# Side-chain replacements in a minibinder against a Coemansia GrpB family protein

Target, a GrpB family protein from Coemansia: MALYLRRAPRHIAEPLYVIDYKPEWATIFTKESARIKKRCQRKIIGIDHIGSTSIPGLAAKAIIDIAVLVKDWQLMPLICENLDEIGYMYKGDCGREGREYFTRIGFHVHLMRYDAPHYLRQLAFAECLRNSQETRDNYAELKRMLAKKWFEKPSEGLEYNKDKEGFILDVLDRAGWGDEMQARILKQVEQRLFIYK

Starting binder, 83 residues: MKLKPEDFSERVLTFFNYLIQSPPEVIKDSMDDLEELIEEALEEGEEEAEGVKELFLRYFPDSEFKEEVERLLERARRRYRRR

Predicted structure:
């Protein structure tokens, strides 16, 4: 039975492979960001390169994760249409409330409000990775181990997400993730996006 | 045959990462792209092209397109030999 026939399964970020960091990932993001911005125009307030390919020196699968940021969630259906027009397949929220998920070969788009806790948490984790080579190395080692473990058994890869999540939680806990850090990161986002309150 | 990620190009791995998250109608619509990947793999060698086919059969063992993948490989071989 094809488990994805009736509706897409929950998004499983299975690492079929992990390769050394490629500087061209930043260029690939910039080009795709321009395509998305041209189509979505002023309906979105920002586009970020997120996930492992956004972190110099971090081994990852060659998938560009993109946060497409909105202020007014009522625009989401129009943005879905814009993304469909440039080749994105809408996947729903994939079990993560407040995030709509889209895929195109090589690209994963996460449509979120700029102040979504999940987005801010992703930024916090990225900050930890950028600031610590040890954390980057440990994360890369975990991902290589998981890729090796699940490449031959992709249908059993649901447990891989739990191992990654445990690592992320441990890193964030040691960094002091909580209301104060979330507020700091939100303020940085608001400044970057020229949101004045 | 033991399949390892380092035996495949980044394009092949990205394609399969997309497919394993996709419904069957996307797989059907992706057969032309799969043929292109097999043709590219043949430029690297027969073993590389066979590997792409084998990866598909491994990842989609219940697919209605298994015979089509075999035909795509044979078609790619004929084109390559004519070069």
């Amino acid at each position: 039975m094809a488990l994805y026939l009736r509706r897409a399964p929950r998004h499983i970020a299975e690492p079929l492979y992990v390769i050394d960091y490629k500087p061209e990932w930043a260029t690939i993001f910039t080009k795709e960001s321009a395509r998305i911005k041209k189509r979505c125009q002023r309906k979105i307030i920002g586009i970020d390169h997120i996930g492992s390919t956004s972190i110099p020196g971090l081994a990852a699968k060659a998938i560009i994760d993109i946060a497409v940021l909105v202020k007014d969630w009522q625009l989401m259906p129009l943005i879905c249409e814009n993304l469909d027009e440039i080749g994105y397949m809408y996947k729903g929220d994939c079990g993560r409330e407040g995030r709509e998920y889209f895929t195109r070969i090589g690209f994963h788009v996460h449509l979120m409000r700029y102040d979504a806790p999940h987005y801010l948490r992703q930024l916090a984790f990225a900050e930890c990775l950028r600031n610590s080579q040890e954390t980057r190395d440990n994360y890369a080692e975990l991902k290589r181990m998981l890729a090796k473990k699940w490449f031959e058994k992709p249908s059993e890869g649901l447990e891989y997400n739990k191992d990654k999540e445990g690592f992320i939680l441990d890193v964030l806990d040691r960094a002091g993730w909580g209301d104060e850090m979330q507020a700091r990161i939100l303020k940085q986002v608001e400044q970057r996006l020229f949101i004045y309150k | 045959m033991k399949l390892k990620p380092e035996d495949f190009s980044e394009r092949v791995l990205t394609f399969f990462n997309y497919l394993i998250q996709s419904p069957p109608e996307v797989i059907k619509d992706s057969m032309d792209d799969l043929e292109e990947l097999i043709e590219e793999a043949l430029e690297e060698g027969e073993e590389e092209a066979e590997g792409v086919k084998e990866l598909f059969l491994r990842y989609f063992p219940d697919s209605e397109f298994k015979e089509e993948v075999e035909r795509l490989l044979e078609r790619a071989r004929r084109r390559y030999r004519r070069r």

The binder's first helix lies across the site, reaching target Y17, A62 and the stretch from T103 to I105. Its N-terminal loop and third helix meet around target F151. All structures and outcomes here are computed, and none has been measured. Each variant is built on the best design so far and compared with it.

## Y to I at position 18

This replacement ranks worse, so tyrosine stays. In helix 1, binder Y18 rests against target T103, R104 and I105, whereas the variant yields no reliable pose. A short, branched isoleucine probably cannot cover the same surface as the ring.

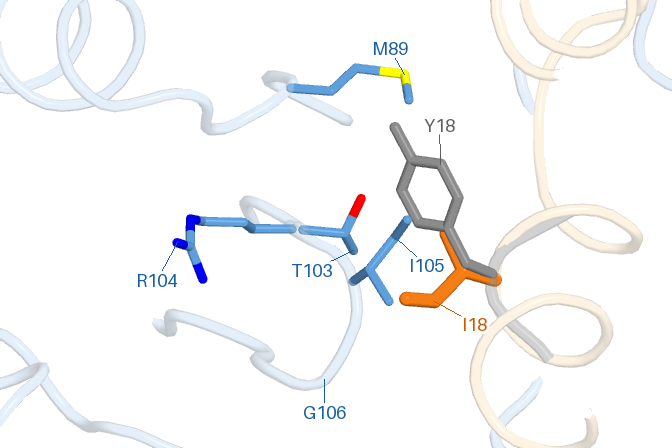
Y to I at position 18, overlaid on the earlier pose, with the old side chain gray, the new one orange and target residues, including T103, R104 and I105, blue. Dashes in these pictures mark polar contacts in a single prediction; the text follows the consensus of the predictions, so the two can differ.

## L to M at position 3 and P to K at position 5

The predicted effect of the pair is negative, and both are dropped. In the N-terminal loop, binder L3 grazes target F151 and E152, while P5 sits against Y17 and F151. The variant's placement is uncertain. A charged lysine may suit those rings poorly, but neither replacement is tested alone.

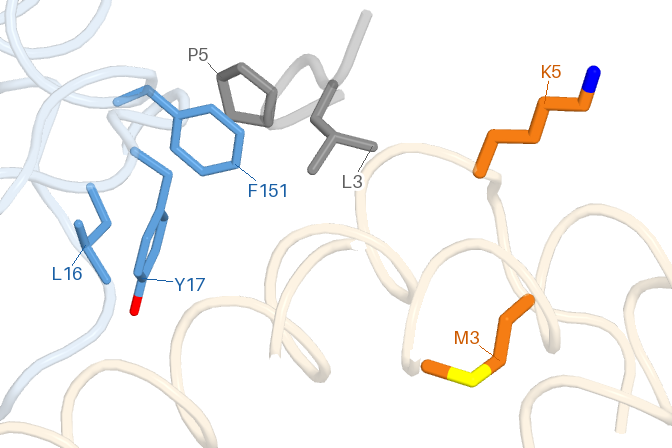
L to M at position 3 and P to K at position 5, overlaid on the earlier pose near target Y17 and F151.

## T to Q at position 14

Glutamine ranks better and is carried forward. Binder T14, in helix 1, hydrogen-bonds to target Y17 and touches I105. Q14 instead bonds to the backbone of target A62 and lies against A62 and G106, suggesting that the longer amide reaches a better partner. Binder N17 also gains contact with target P15 and a hydrogen bond to H108, and binder L3 settles against target E152.

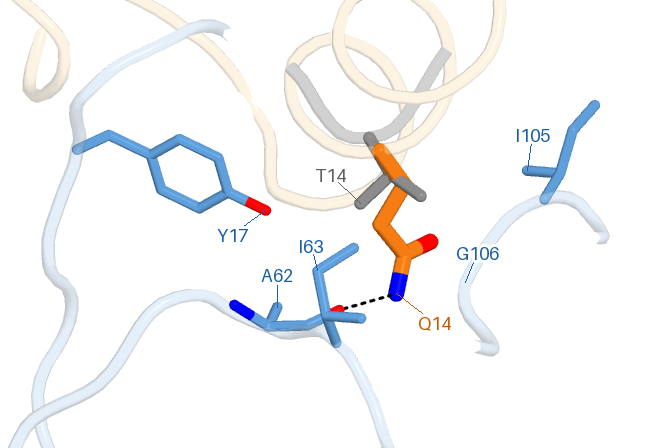
T to Q at position 14, with target Y17, A62, I105 and G106.

## I to M at position 20

Methionine is computed to be strongly favorable and joins the best design so far. Binder I20, in helix 1, touches target A13, P15 and P154, and M20 keeps only A13 and P15. The contacts do not explain the gain, though a flexible, unbranched chain may fit this loop more comfortably.

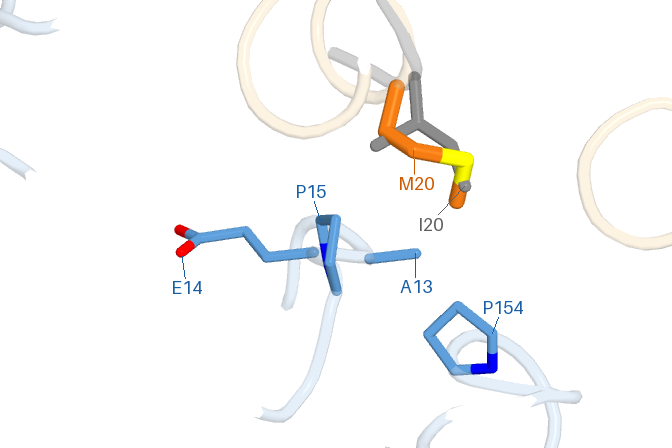
I to M at position 20, with target A13, P15 and P154.

## E to F at position 10

The variant ranks far worse, and glutamate remains. Binder E10, in helix 1, forms a salt bridge with target K22, hydrogen-bonds to W25 and touches I19 and A62. With phenylalanine, no dependable pose emerges. The ring can make neither polar interaction, a likely reason for the decline.

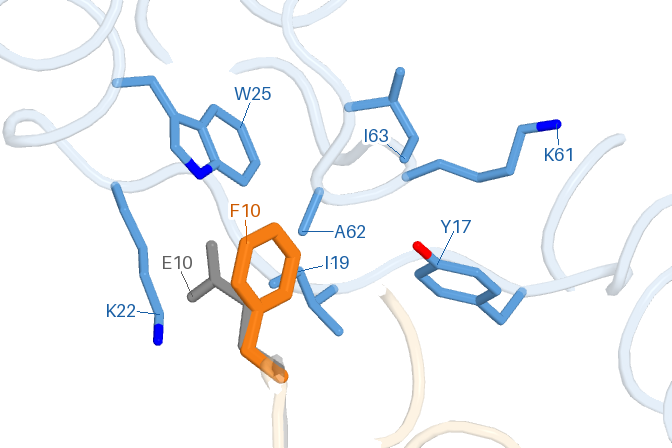
E to F at position 10, overlaid on the earlier pose near target K22, W25 and A62.

## M to A at position 20

Alanine is computed to be unfavorable, so methionine is retained. Binder A20 touches target E14 in place of A13 and P15. Binder N17 also loses target P15, and binder Y59 loses target E152. A methyl group seems too small to fill this space.

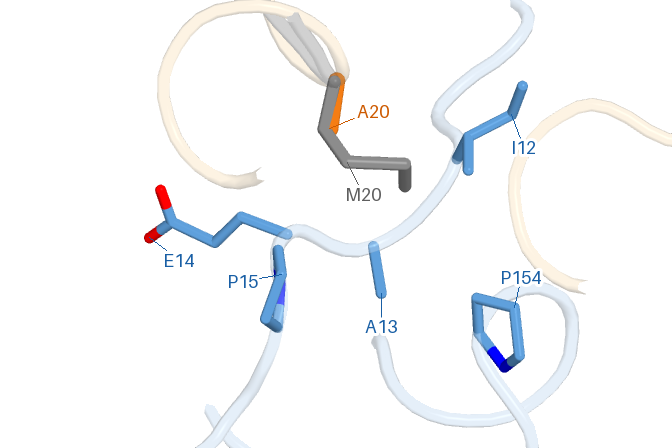
M to A at position 20, with target A13, E14 and P15.

## K to N at position 4, N to A at position 17, M to L at position 20 and S to N at position 22

Together these rank far worse, and none is kept. Binder position 4 only brushes target F151 either way. Binder A17 keeps target P15 but gives up I63 and the hydrogen bond to H108, while binder L20 trades target A13 for E14 and P154.

In the loop after helix 1, binder N22 touches target M89 and bonds to K91, both of which serine merely grazed. However, binder Q21 loses its bond to target Y101, and binder P23 leaves target M89. The lost hydrogen bonds may matter, but no single replacement can be blamed.

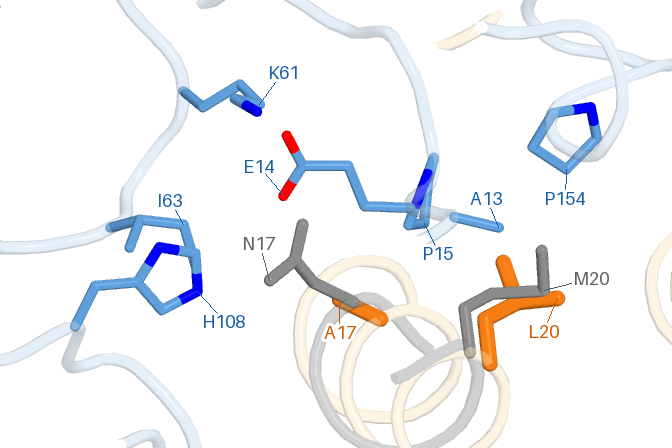
N to A at position 17 and M to L at position 20, with target A13, P15, I63 and H108.

## L to H at position 3 and P to M at position 5

The predicted effect is strongly negative, and the pair is discarded. Binder L3 lies against target E152 and bonds to it through the backbone, while binder P5 covers target Y17 and F151. The variant cannot be placed with confidence, leaving each replacement's share unknown.

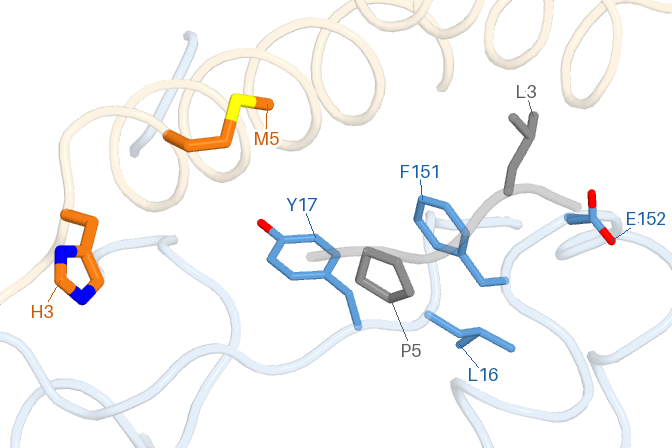
L to H at position 3 and P to M at position 5, overlaid on the earlier pose near target Y17, F151 and E152.

## P to L at position 5

Leucine ranks far worse and is set aside. It touches target Y17 and F151 just as proline does, but binder L3 loses its hold on target E152, and binder L13 leaves target F151. Binder R58 gains a hydrogen bond to the F151 backbone. Proline restricts backbone motion, so in this setting it may help position the neighboring loop residues.

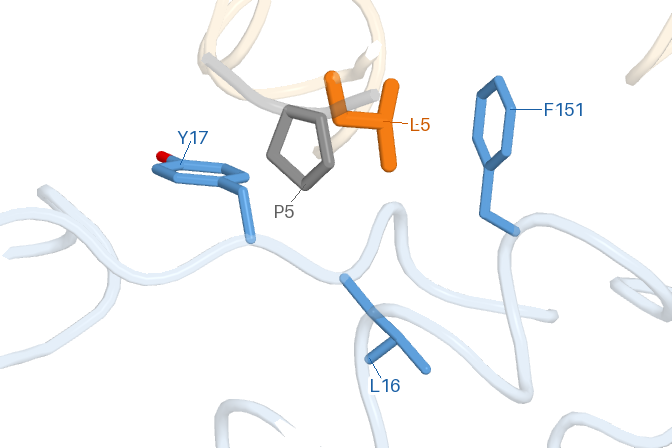
P to L at position 5, with target L16, Y17 and F151.

## R to Y at position 58

This replacement is computed to be strongly unfavorable, so arginine stays. Binder R58, in helix 3, forms a salt bridge with target E152. Tyrosine touches E152 and bonds to its backbone, but lacks the complementary charge, which probably matters. Binder L3 and Q21 also lose hydrogen bonds to target E152 and Y101, respectively, and binder N17 leaves target P15.

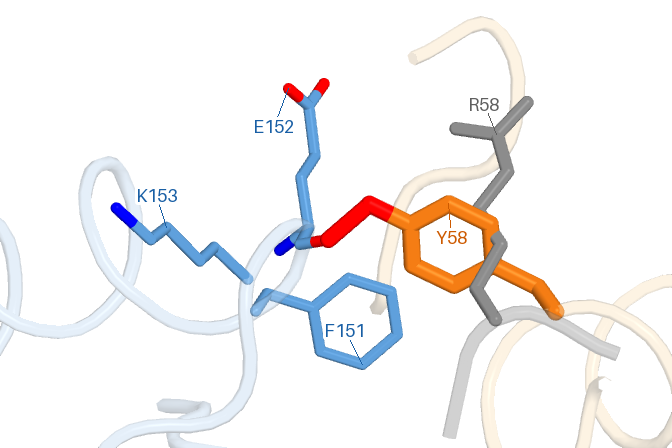
R to Y at position 58, with target F151, E152 and K153.

## L to F at position 55

Phenylalanine ranks far worse, and leucine is kept. Binder L55, in helix 3, rests on target F151, while the variant has no trustworthy pose. Both side chains are hydrophobic, so the larger, rigid ring may simply crowd this spot.

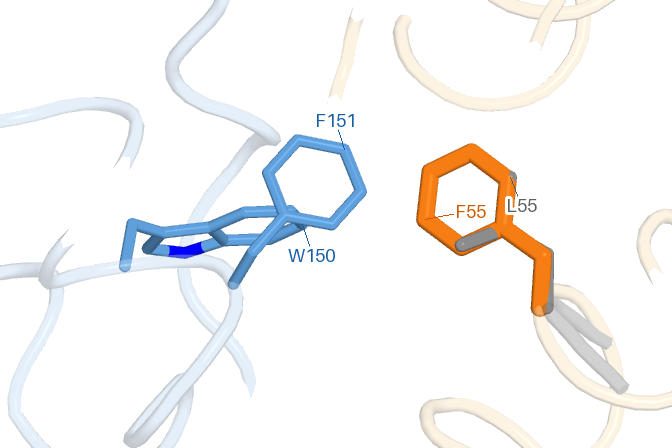
L to F at position 55, with target W150 and F151.

## E to D at position 10 and L to M at position 13

The predicted effect is positive, and both helix 1 replacements are adopted. Binder D10 preserves the salt bridge to target K22 and contact with A62, although it loses I19 and W25. Binder M13 keeps leucine's partners, target Y17 and F151, and adds P15.

Binder Q14 shifts its packing from target A62 to I63, and binder N17 gains a bond to target E14. Retained charge and longer hydrophobic reach are plausible contributors, but the credit belongs to the pair.

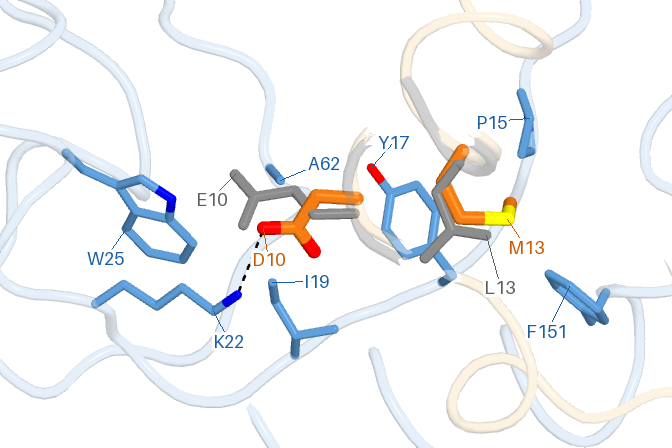
E to D at position 10 and L to M at position 13, with target P15, Y17, K22 and F151.

## P to W at position 5

Tryptophan ranks far worse, so proline remains. Where binder P5 fits against target Y17 and F151, the variant gives no reliable arrangement, and there are no new contacts from which to read a cause.

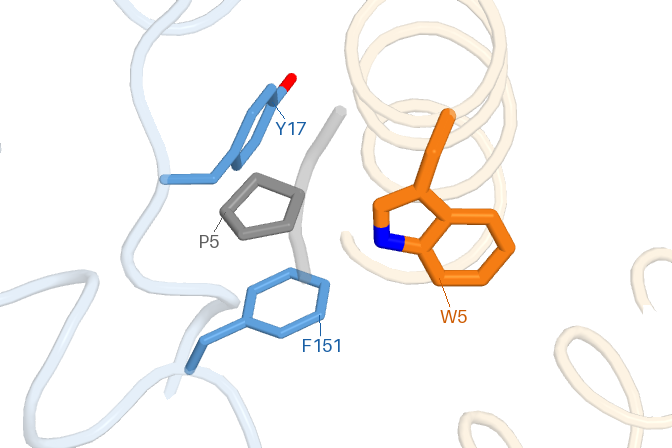
P to W at position 5, overlaid on the earlier pose near target Y17 and F151.

## P to W at position 5, E to Q at position 48, G to A at position 51 and L to A at position 72

This combination ranks better and becomes the best design so far. Binder W5 keeps target Y17 and F151, extends to V18, A147 and K148, and hydrogen-bonds to the V18 backbone. Binder Q21 gains packing against target E14 and Y101, and binder Y59 against target F151, which binder L3 leaves.

Positions 48 and 51, in helix 3, and 72, in helix 4, make no lasting target contact before or after. Yet tryptophan without those replacements is strongly unfavorable in the predictions. They may adjust the binder's fold to accommodate it, since alanine favors helices more than glycine does, but their individual roles are unresolved.

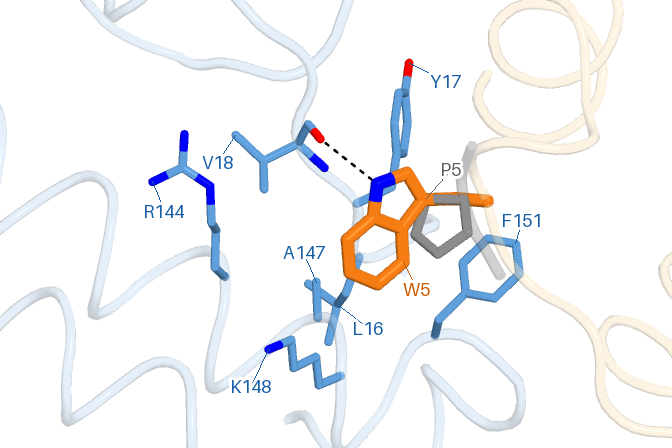
P to W at position 5, with target Y17, V18, A147, K148 and F151.

## K to R at position 4, M to F at position 13, N to R at position 17 and Y to W at position 18

The set is computed to be strongly unfavorable and is dropped. Binder K4 only skims the target, but M13 covers target P15, Y17 and F151, N17 bonds to target H108, and Y18 spans target M89 and T103 to I105. The variant has no dependable pose. Enlarging these side chains together may overfill the interface, though no one culprit is isolated.

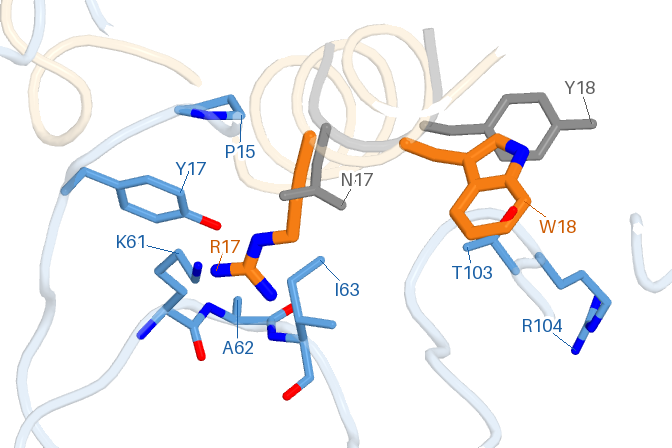
N to R at position 17 and Y to W at position 18, overlaid on the earlier pose near target P15, I63, T103 and R104.

## E to N at position 25

The predicted effect is neutral, and glutamate stays. Neither side chain at this helix 2 position holds a steady target contact. Binder Q21 loses packing against target Y101, with little apparent consequence.

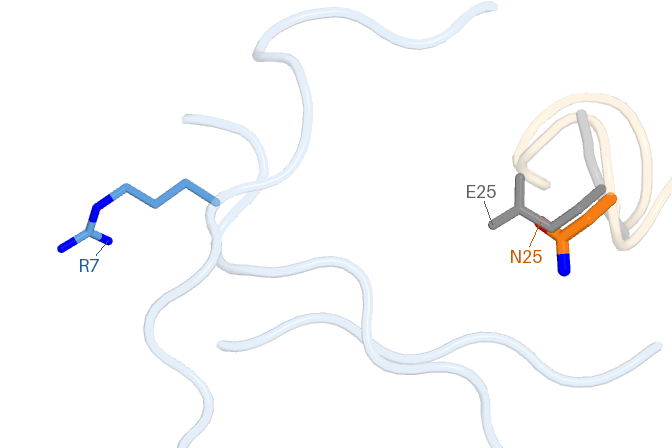
E to N at position 25, with target R7.

## The resulting design

The best design overall ranks far better than the start and has a confidently predicted interface. It carries W5, D10, M13, Q14, M20, Q48, A51 and A72.

Final sequence: MKLKWEDFSDRVMQFFNYLMQSPPEVIKDSMDDLEELIEEALEEGEEQAEAVKELFLRYFPDSEFKEEVERALERARRRYRRR

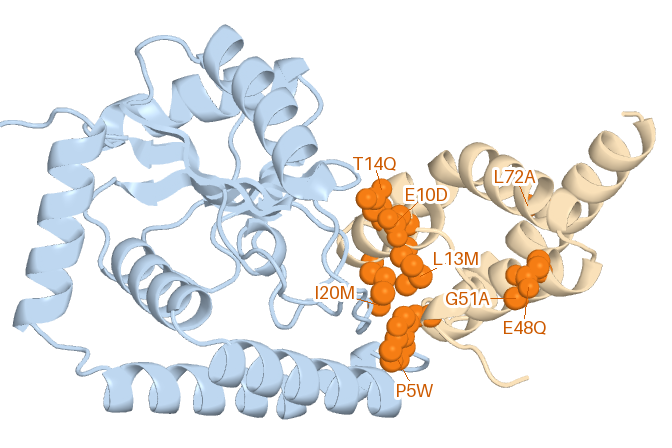
The final complex, with the target pale blue, the binder pale orange and side chains that differ from the start as orange spheres.

## What this target wants from a binder

The predictions favor hydrophobic cover for target P15, Y17 and F151, supplied by binder F8, M13, M20, L55 and Y59. They favor tyrosine at binder position 18 against target T103 to I105. Tryptophan at position 5 extends the covered surface, but is favored only alongside the replacements at 48, 51 and 72.

Around this patch, the favored designs pair an acid at position 10 with target K22 and arginine at position 58 with target E152. Amides at positions 14, 17 and 21 provide hydrogen bonds to the target's A62 backbone, H108 and Y101.

The predictions disfavor exchanging either charged residue for an aromatic ring, shrinking position 18 to isoleucine or position 20 to alanine, enlarging position 55 to phenylalanine, and replacing P5 with leucine or tryptophan in isolation.